# Varying a nanobody against a MurR/RpiR family regulator

On this target, a DNA-binding MurR/RpiR family transcriptional regulator from Hyphomicrobiales, the nanobody covers the face of a helix and the loops beside it, including a stretch near the N-terminus. The surface mixes hydrophobic side chains, a few polar and charged groups, and exposed backbone.

Target sequence: MPQHIRNLGSPPTSFEELKRAIACRNVTFPLRVENVAKRVLAKPELIAFGSTTAIASDCGVSVSTVMRFVAHIGFHDIAEARTIFRSELCRRQNFGKPNP

Starting nanobody: EVQLVESGGGLVQPGGSLRLSCAASGRTFDIVYMAWYRQAPGKGRELVAGIYSIGTTEYADSVKGRFTISRDNAKNTLYLQMNSLRPEDTAVYYCVARVVVIDEDDETPMTMPDYWGQGTLVTVSS

Structure prediction before any mutation:
Amino acid sequence: MPQHIRNLGSPPTSFEELKRAIACRNVTFPLRVENVAKRVLAKPELIAFGSTTAIASDCGVSVSTVMRFVAHIGFHDIAEARTIFRSELCRRQNFGKPNP
Amino acid sequence: EVQLVESGGGLVQPGGSLRLSCAASGRTFDIVYMAWYRQAPGKGRELVAGIYSIGTTEYADSVKGRFTISRDNAKNTLYLQMNSLRPEDTAVYYCVARVVVIDEDDETPMTMPDYWGQGTLVTVSS
């Protein structure tokens, strides 16, 4: 068997990059994975803070479907994916800070 | 299971062009990454270009500006357009697909095995 491929690519580095890639329809997702994509892009706090079981329940899919979404967007596990979703929420809060 | 069928290799003069194709069949909706790797005689395999299912691409420094990877999602076919070929590009070129495999009962860990084509020889020689 050939050696397992090391991940040499970069997954999306930001939430905006991910949104743009999905919105441009350069990606073909299985139908149920598409349902996850739509839900978490509309409500990023789902991945940022939810368990895989909670995300699956909210999207009406299995936990395996949530993990397939994570793999399709280029991450090895949900912890990696959470980072860009949490960073986006922090970015939104920083833009909303009142000026003295 | 995914099967990969490569075509387009051959003998070409320096400065020439070739286009490699890789047709994927089987459970193609589980493919999360496709790439071209190459192996020159006496060397290890190296990444040439890769494309994620979200459309992001990557290239080895040695081929940037000369090679273009693309994927026709409707046909599940991966392409590599190779221009300005050099003798150093001589190698066996492999199509590779990373496939997510997961049991629906969630008791089985997710795995991401790689499937490899048989390889196609590209020889750049005058």
């Amino acid at each position: 068997m050939p050696q397992h491929i090391r991940n040499l690519g970069s997954p999306p580095t930001s939430f905006e990059e991910l949104k743009r890639a999905i919105a441009c329809r350069n990606v073909t997702f299985p139908l149920r994975v598409e349902n996850v994509a739509k839900r978490v892009l509309a409500k990023p706090e789902l991945i940022a803070f939810g368990s895989t079981t909670a995300i699956a329940s909210d999207c009406g899919v299995s936990v395996s479907t949530v993990m397939r979404f994570v793999a399709h967007i280029g991450f090895h596990d949900i912890a990696e994916a959470r980072t860009i979703f949490r960073s986006e929420l922090c970015r939104r809060q920083n833009f909303g800070k009142p000026n003295p | 299971e995914v099967q990969l069928v490569e075509s387009g290799g051959g003998l070409v003069q320096p400065g020439g062009s070739l286009r490699l194709s890789c047709a994927a069949s089987g459970r193609t909706f589980d493919i999360v990454y496709m790439a071209w790797y190459r192996q020159a005689p006496g060397k290890g395999r190296e990444l040439v270009a890769g494309i994620y299912s979200i459309g992001t691409t990557e290239y080895a420094d040695s081929v940037k500006g000369r090679f273009t990877i693309s994927r026709d999602n409707a046909k599940n076919t991966l392409y590599l357009q190779m221009n300005s070929l050099r003798p150093e590009d001589t190698a066996v070129y492999y199509c590779v697909a990373r496939v997510v495999v997961i049991d629906e009962d969630d008791e089985t860990p997710m795995t991401m095995p790689d499937y490899w084509g048989q390889g196609t020889l590209v020889t750049v020689s005058s």

Residues are numbered sequentially along each chain, without an antibody numbering scheme. Every structure and binding outcome here comes from computation, not experiment.

At the start, the binder's CDR1 loop lies against target P30, R68, A71 and H72. CDR2 reaches a hydrophobic patch around target F29 and I73, while CDR3 covers the helix from S64 to A71 and also meets target I5. Each design is made from, and compared with, the current lead, initially the starting nanobody.

## V100->H

Putting histidine at CDR3 position 100 makes the design rank far worse. Valine rests against target A71, whereas the variant has no reliably modelled pose. A larger, polar ring may fit poorly so close to the helix.

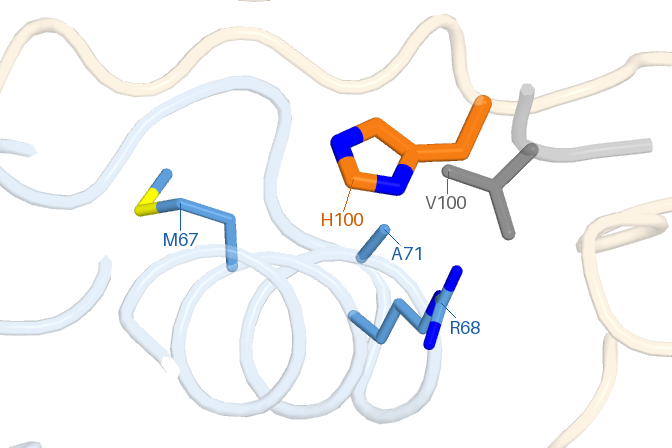
V100->H near target M67, R68 and A71, with the old side chain in gray, the new one in orange and target residues in blue. Dashes in these pictures mark polar contacts in a single prediction; only those that persist from model to model count as bonds in the text.

## M112->F

With M112->F, also in CDR3, the design ranks better and becomes the current lead. Methionine contacts target A71, and phenylalanine keeps that contact while adding H76. The broad, rigid ring plausibly covers the end of the helix more fully than a flexible chain does.

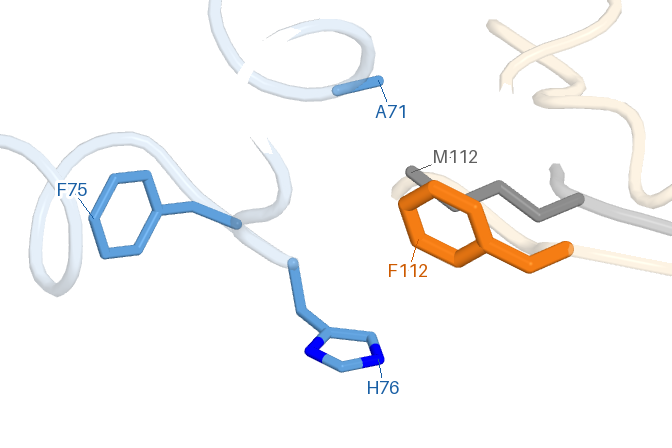
M112->F beside target A71, F75 and H76.

## I54->H

The predicted effect of I54->H in CDR2 is strongly negative. Isoleucine nestles among target P12, A21, F29 and I73, and the histidine variant cannot be placed with confidence. This nonpolar patch probably offers little to satisfy histidine's ring nitrogens.

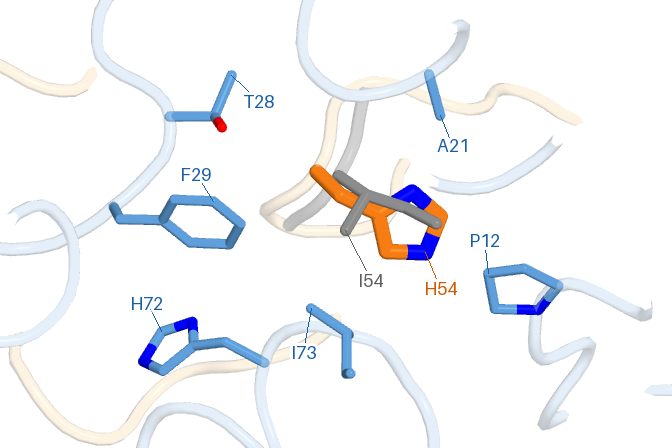
I54->H laid onto the earlier design's pose, near target P12, A21, F29 and I73.

## S53->L

Next door, S53->L leaves the ranking about the same, so serine stays. Leucine gives up serine's hydrogen bond to target H72 but still leans on that residue and reaches V27. Binder Y52 and E58 gain hydrogen bonds to the backbone of target G9, so gains and losses may cancel.

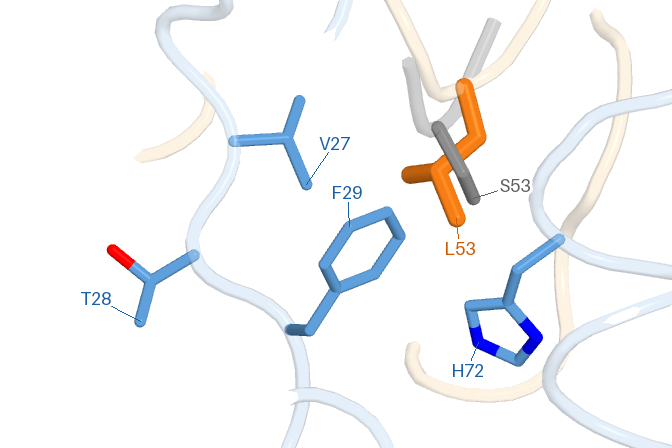
S53->L with target V27, T28, F29 and H72.

## T56->I

Replacing T56 in CDR2 with isoleucine makes no appreciable predicted difference and is not kept. Threonine has no consistent partner, and isoleucine only grazes target S10, apparently burying little of its hydrophobic surface.

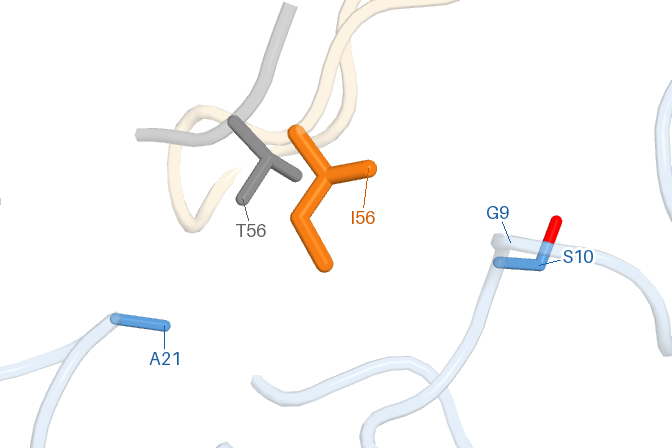
T56->I near target G9, S10 and A21.

## I31->D and Y33->F

Together, the CDR1 substitutions I31->D and Y33->F rank far worse. In the current lead, I31 merely brushes target H72 and Y33 has no persistent target contact; the variant has no dependable pose. Such sparse contacts do not explain the drop, and neither substitution can be blamed alone.

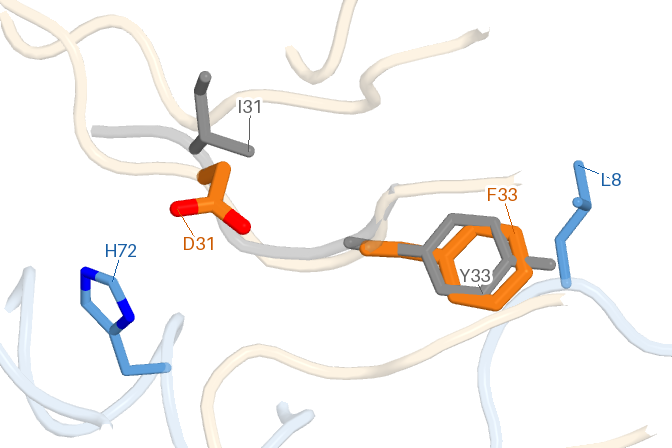
I31->D and Y33->F laid onto the earlier design's pose, with target L8 and H72.

## I102->R

With I102->R in CDR3, the nanobody is predicted to bind more weakly. Isoleucine lies across target S64, M67 and R68, while the arginine variant's placement is uncertain. Trading hydrophobic packing for a positive charge beside target R68 is a plausible cause.

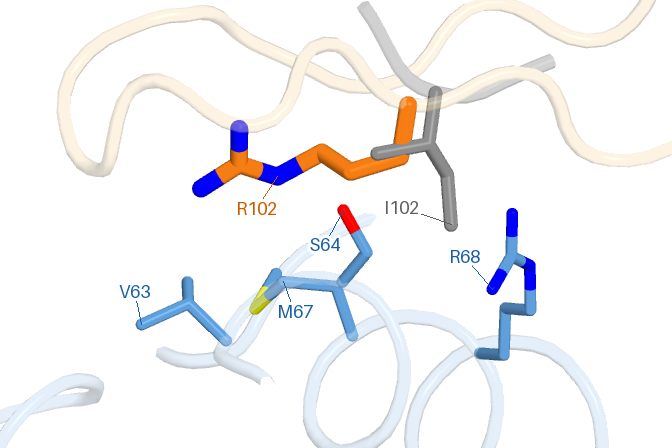
I102->R beside target V63, S64, M67 and R68.

## F29->D and Y52->R

Combining F29->D in CDR1 with Y52->R in CDR2 has a positive predicted effect, and both enter the current lead. Like phenylalanine, aspartate touches target P30 and makes a backbone hydrogen bond to H72, so those contacts do not seem to need a ring. At position 52, tyrosine's packing against target L8 and G9 gives way to a hydrogen bond from arginine to the backbone of S10. Either substitution, or both, could account for the gain.

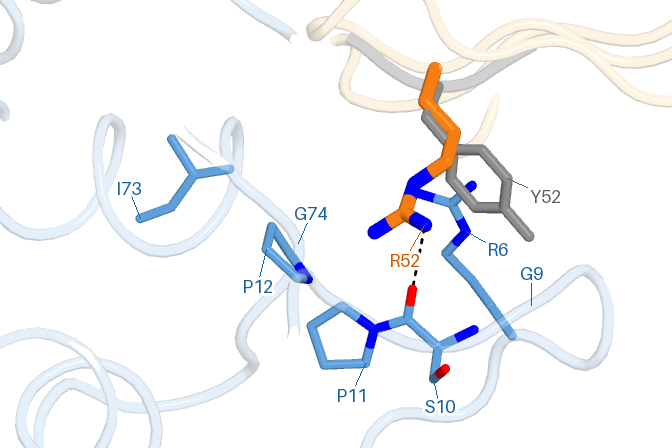
Y52->R near target G9, S10, P12 and I73.

## R52->H

The R52->H design ranks about level with the current lead, which keeps arginine. Histidine sits against target G9 instead of bonding to S10, while binder Y33 and D114 pick up contacts with target I5 and H4, respectively. Arginine's hydrogen bond appears replaceable.

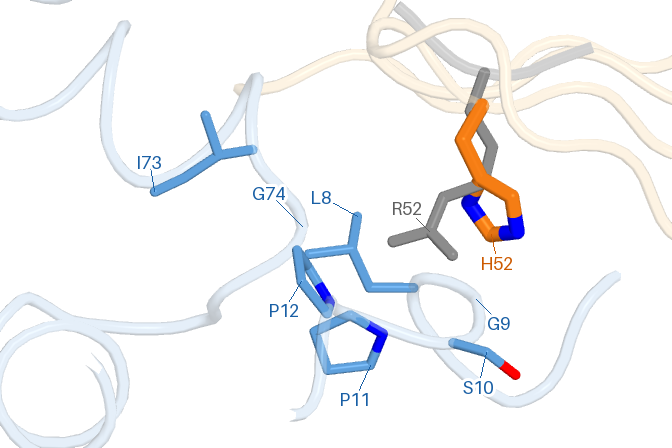
R52->H with target L8, G9, S10 and P12.

## I54->Y

Tyrosine at position 54 is predicted to bind about as tightly as isoleucine, which stays. It retains target P12, A21, F29 and I73, adds L18 and hydrogen-bonds to the backbone of S10. Since this larger ring fits, histidine's problem was more likely polarity than size: tyrosine offers a nonpolar face, with its polar group out at the tip.

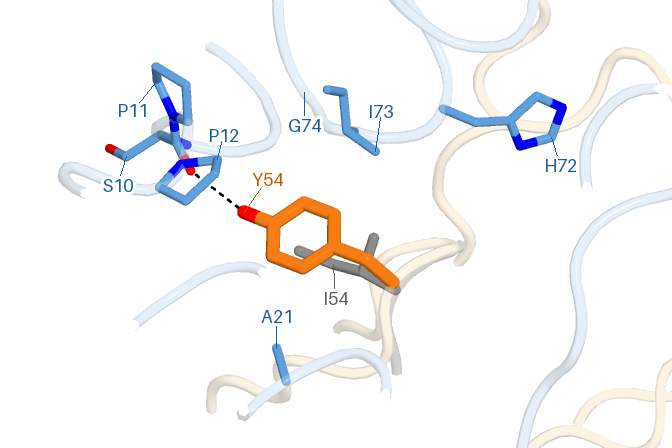
I54->Y among target S10, P12, A21 and I73.

## V100->Y

A far worse ranking follows V100->Y. Tyrosine extends valine's contact with target A71 to M67 and R68, but binder D29 loses its packing with target P30, and binder M110 loses A71. New contacts appear elsewhere without rescuing the design. Both rings tried here fare badly, suggesting that bulk disturbs how the nanobody sits on the helix.

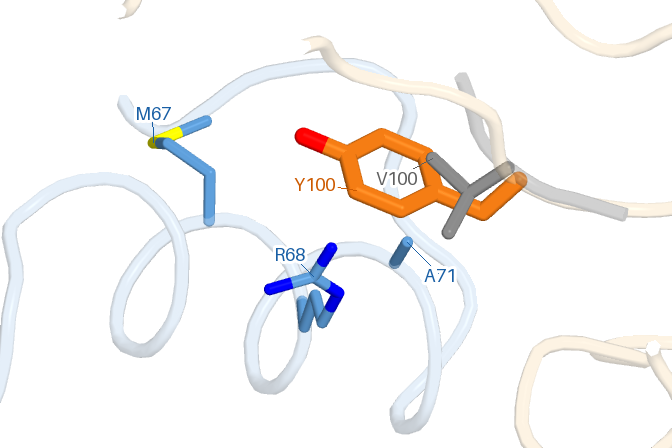
V100->Y beside target M67, R68 and A71.

## I31->Y

In CDR1, I31->Y has an essentially neutral predicted effect and is not carried forward. Both side chains only skim target H72, so the ring has little to add.

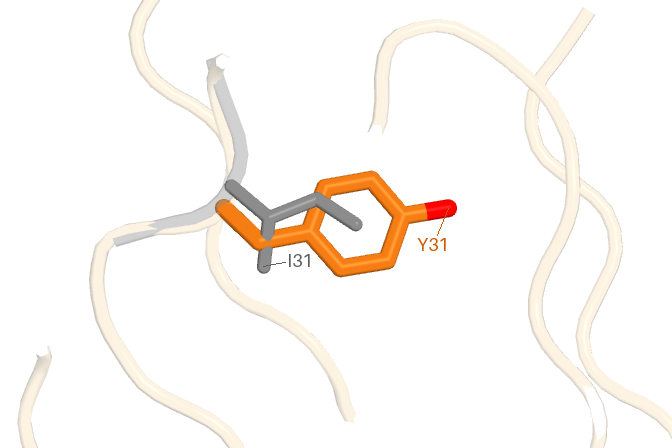
I31->Y, with no target residue close enough to be drawn.

## T111->W

The ranking hardly moves with T111->W in CDR3, and threonine stays. Neither side chain engages the target consistently. Binder N73 gains a hydrogen bond to target T28 and binder M110 reaches target V70, without evident benefit.

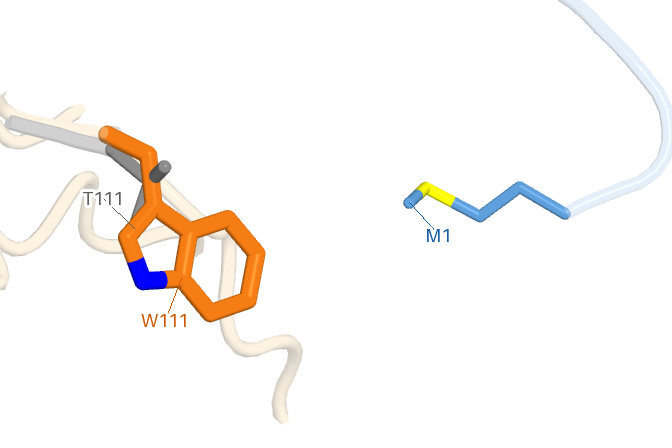
T111->W with target M1.

## R52->S

Serine in place of R52 is predicted to bind more tightly, making this design the current lead. The hydrogen bond to target S10 disappears, leaving only glancing contact with L8, G9 and T28, so direct contacts do not explain the gain. Serine is smaller than tyrosine, arginine or histidine, and may let CDR2 settle more comfortably against the target.

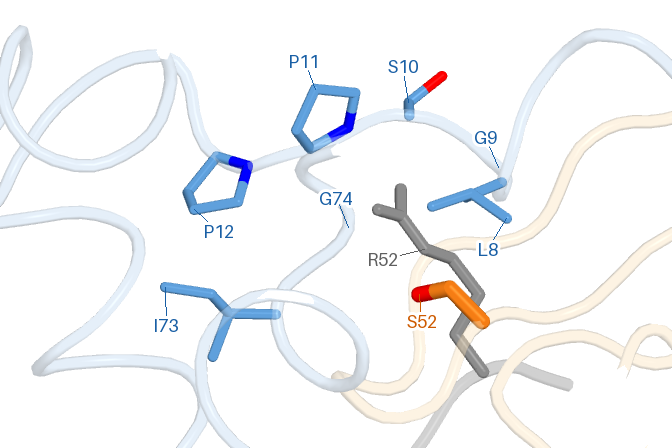
R52->S near target L8, G9, S10 and P12.

## V32->W and S52->E

Pairing V32->W in CDR1 with S52->E in CDR2 has a large negative predicted effect. Valine sits against target A71 and H72 and serine makes only light contact, while the variant yields no trustworthy pose. Tryptophan could crowd the helix, or glutamate could bring unwelcome charge to the target loop, but the pair cannot separate these possibilities.

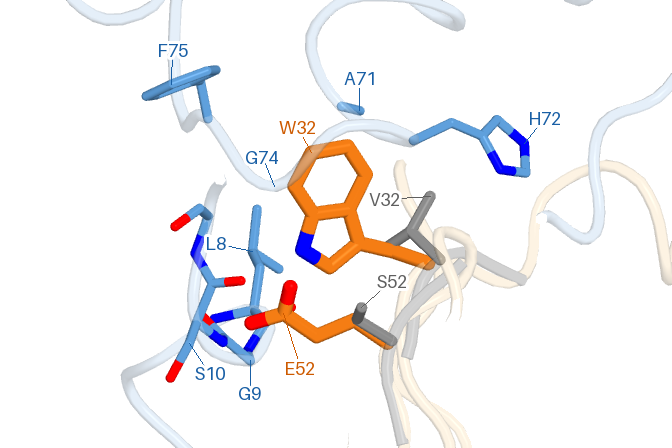
V32->W and S52->E laid onto the earlier design's pose, near target L8, G9, A71 and H72.

## P109->R

The CDR3 substitution P109->R ranks better and joins the current lead. Neither proline nor arginine holds a steady contact with the target. Elsewhere, binder E107 now meets target V63 and S64, and binder S53 hydrogen-bonds to target T28, although binder I102 lets go of target M67. The benefit looks indirect, perhaps because removing proline's backbone constraint lets the loop rearrange.

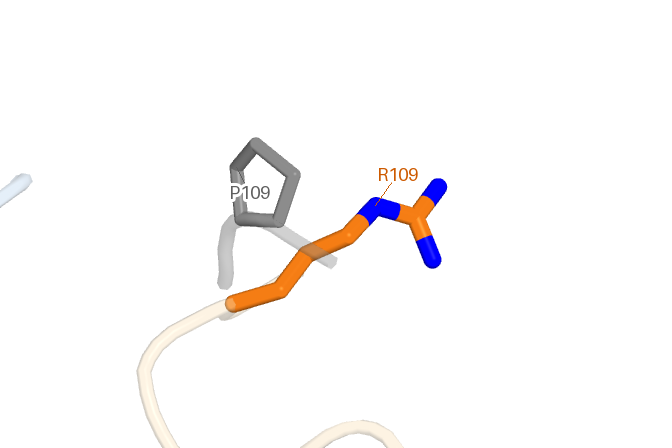
P109->R, with no target residue near enough to be drawn.

## T108->S

Trimming T108 in CDR3 to serine leaves predicted binding about unchanged, and threonine is retained. Its contact with target T52 gives way to faint ones with V63 and M67. Binder E107 swaps packing against target S64 for a hydrogen bond, and CDR2 gains one backbone hydrogen bond while losing another, an apparently even exchange.

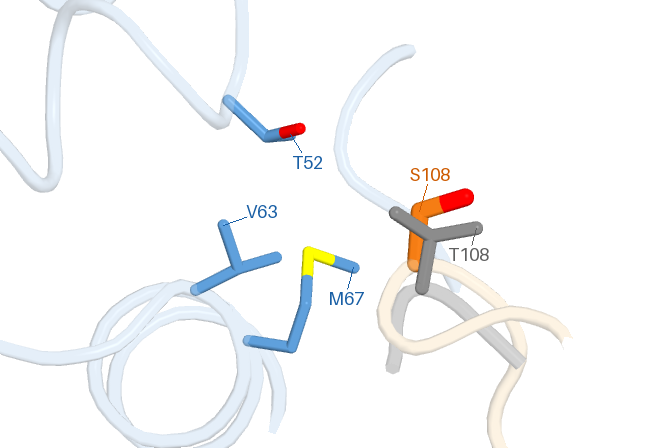
T108->S with target T52, V63 and M67.

## F29->D, Y52->S, P109->R and M112->F together

The best design overall carries these four substitutions, with position 52 reaching serine by way of arginine. It ranks far better than the start, and its interface is predicted with confidence.

Final sequence: EVQLVESGGGLVQPGGSLRLSCAASGRTDDIVYMAWYRQAPGKGRELVAGISSIGTTEYADSVKGRFTISRDNAKNTLYLQMNSLRPEDTAVYYCVARVVVIDEDDETRMTFPDYWGQGTLVTVSS

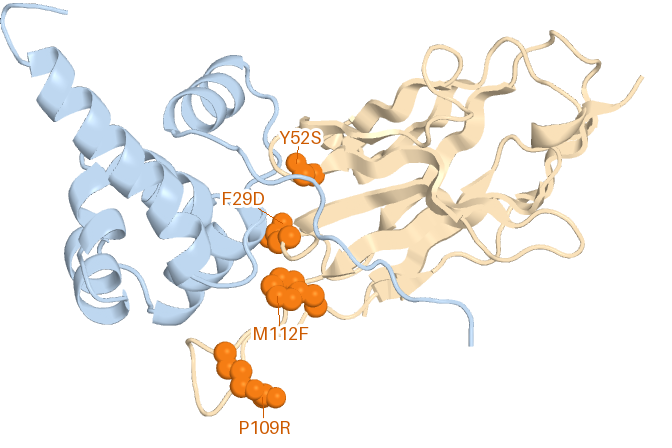
The whole final complex, with the target in pale blue, the binder in pale orange and side chains that differ from the start as orange spheres.

## What this target wants from a binder

Along the target helix, the predictions favor nonpolar side chains of well-matched size: compact V100 against target A71, I102 beside target S64 and R68, and aromatic F112 spanning target L8, A71 and H76. At the patch around target P12, F29 and I73, they favor a substantial nonpolar surface at binder position 54, from either isoleucine or tyrosine.

Other contacts recur in the models but are never tested individually. Binder V32 rests on target A71 and H72, binder D30 forms a salt bridge with target R68, and binder Y37, V96, R98 and D114 gather around target I5.

Where direct contact is scant, the predictions prefer small serine at binder position 52 and arginine over proline at 109. Extra bulk at 31, 56 or 111 brings no expected gain. The main things to avoid are a ring at 100, histidine at 54 and arginine at 102, along with the pairs I31->D with Y33->F and V32->W with S52->E.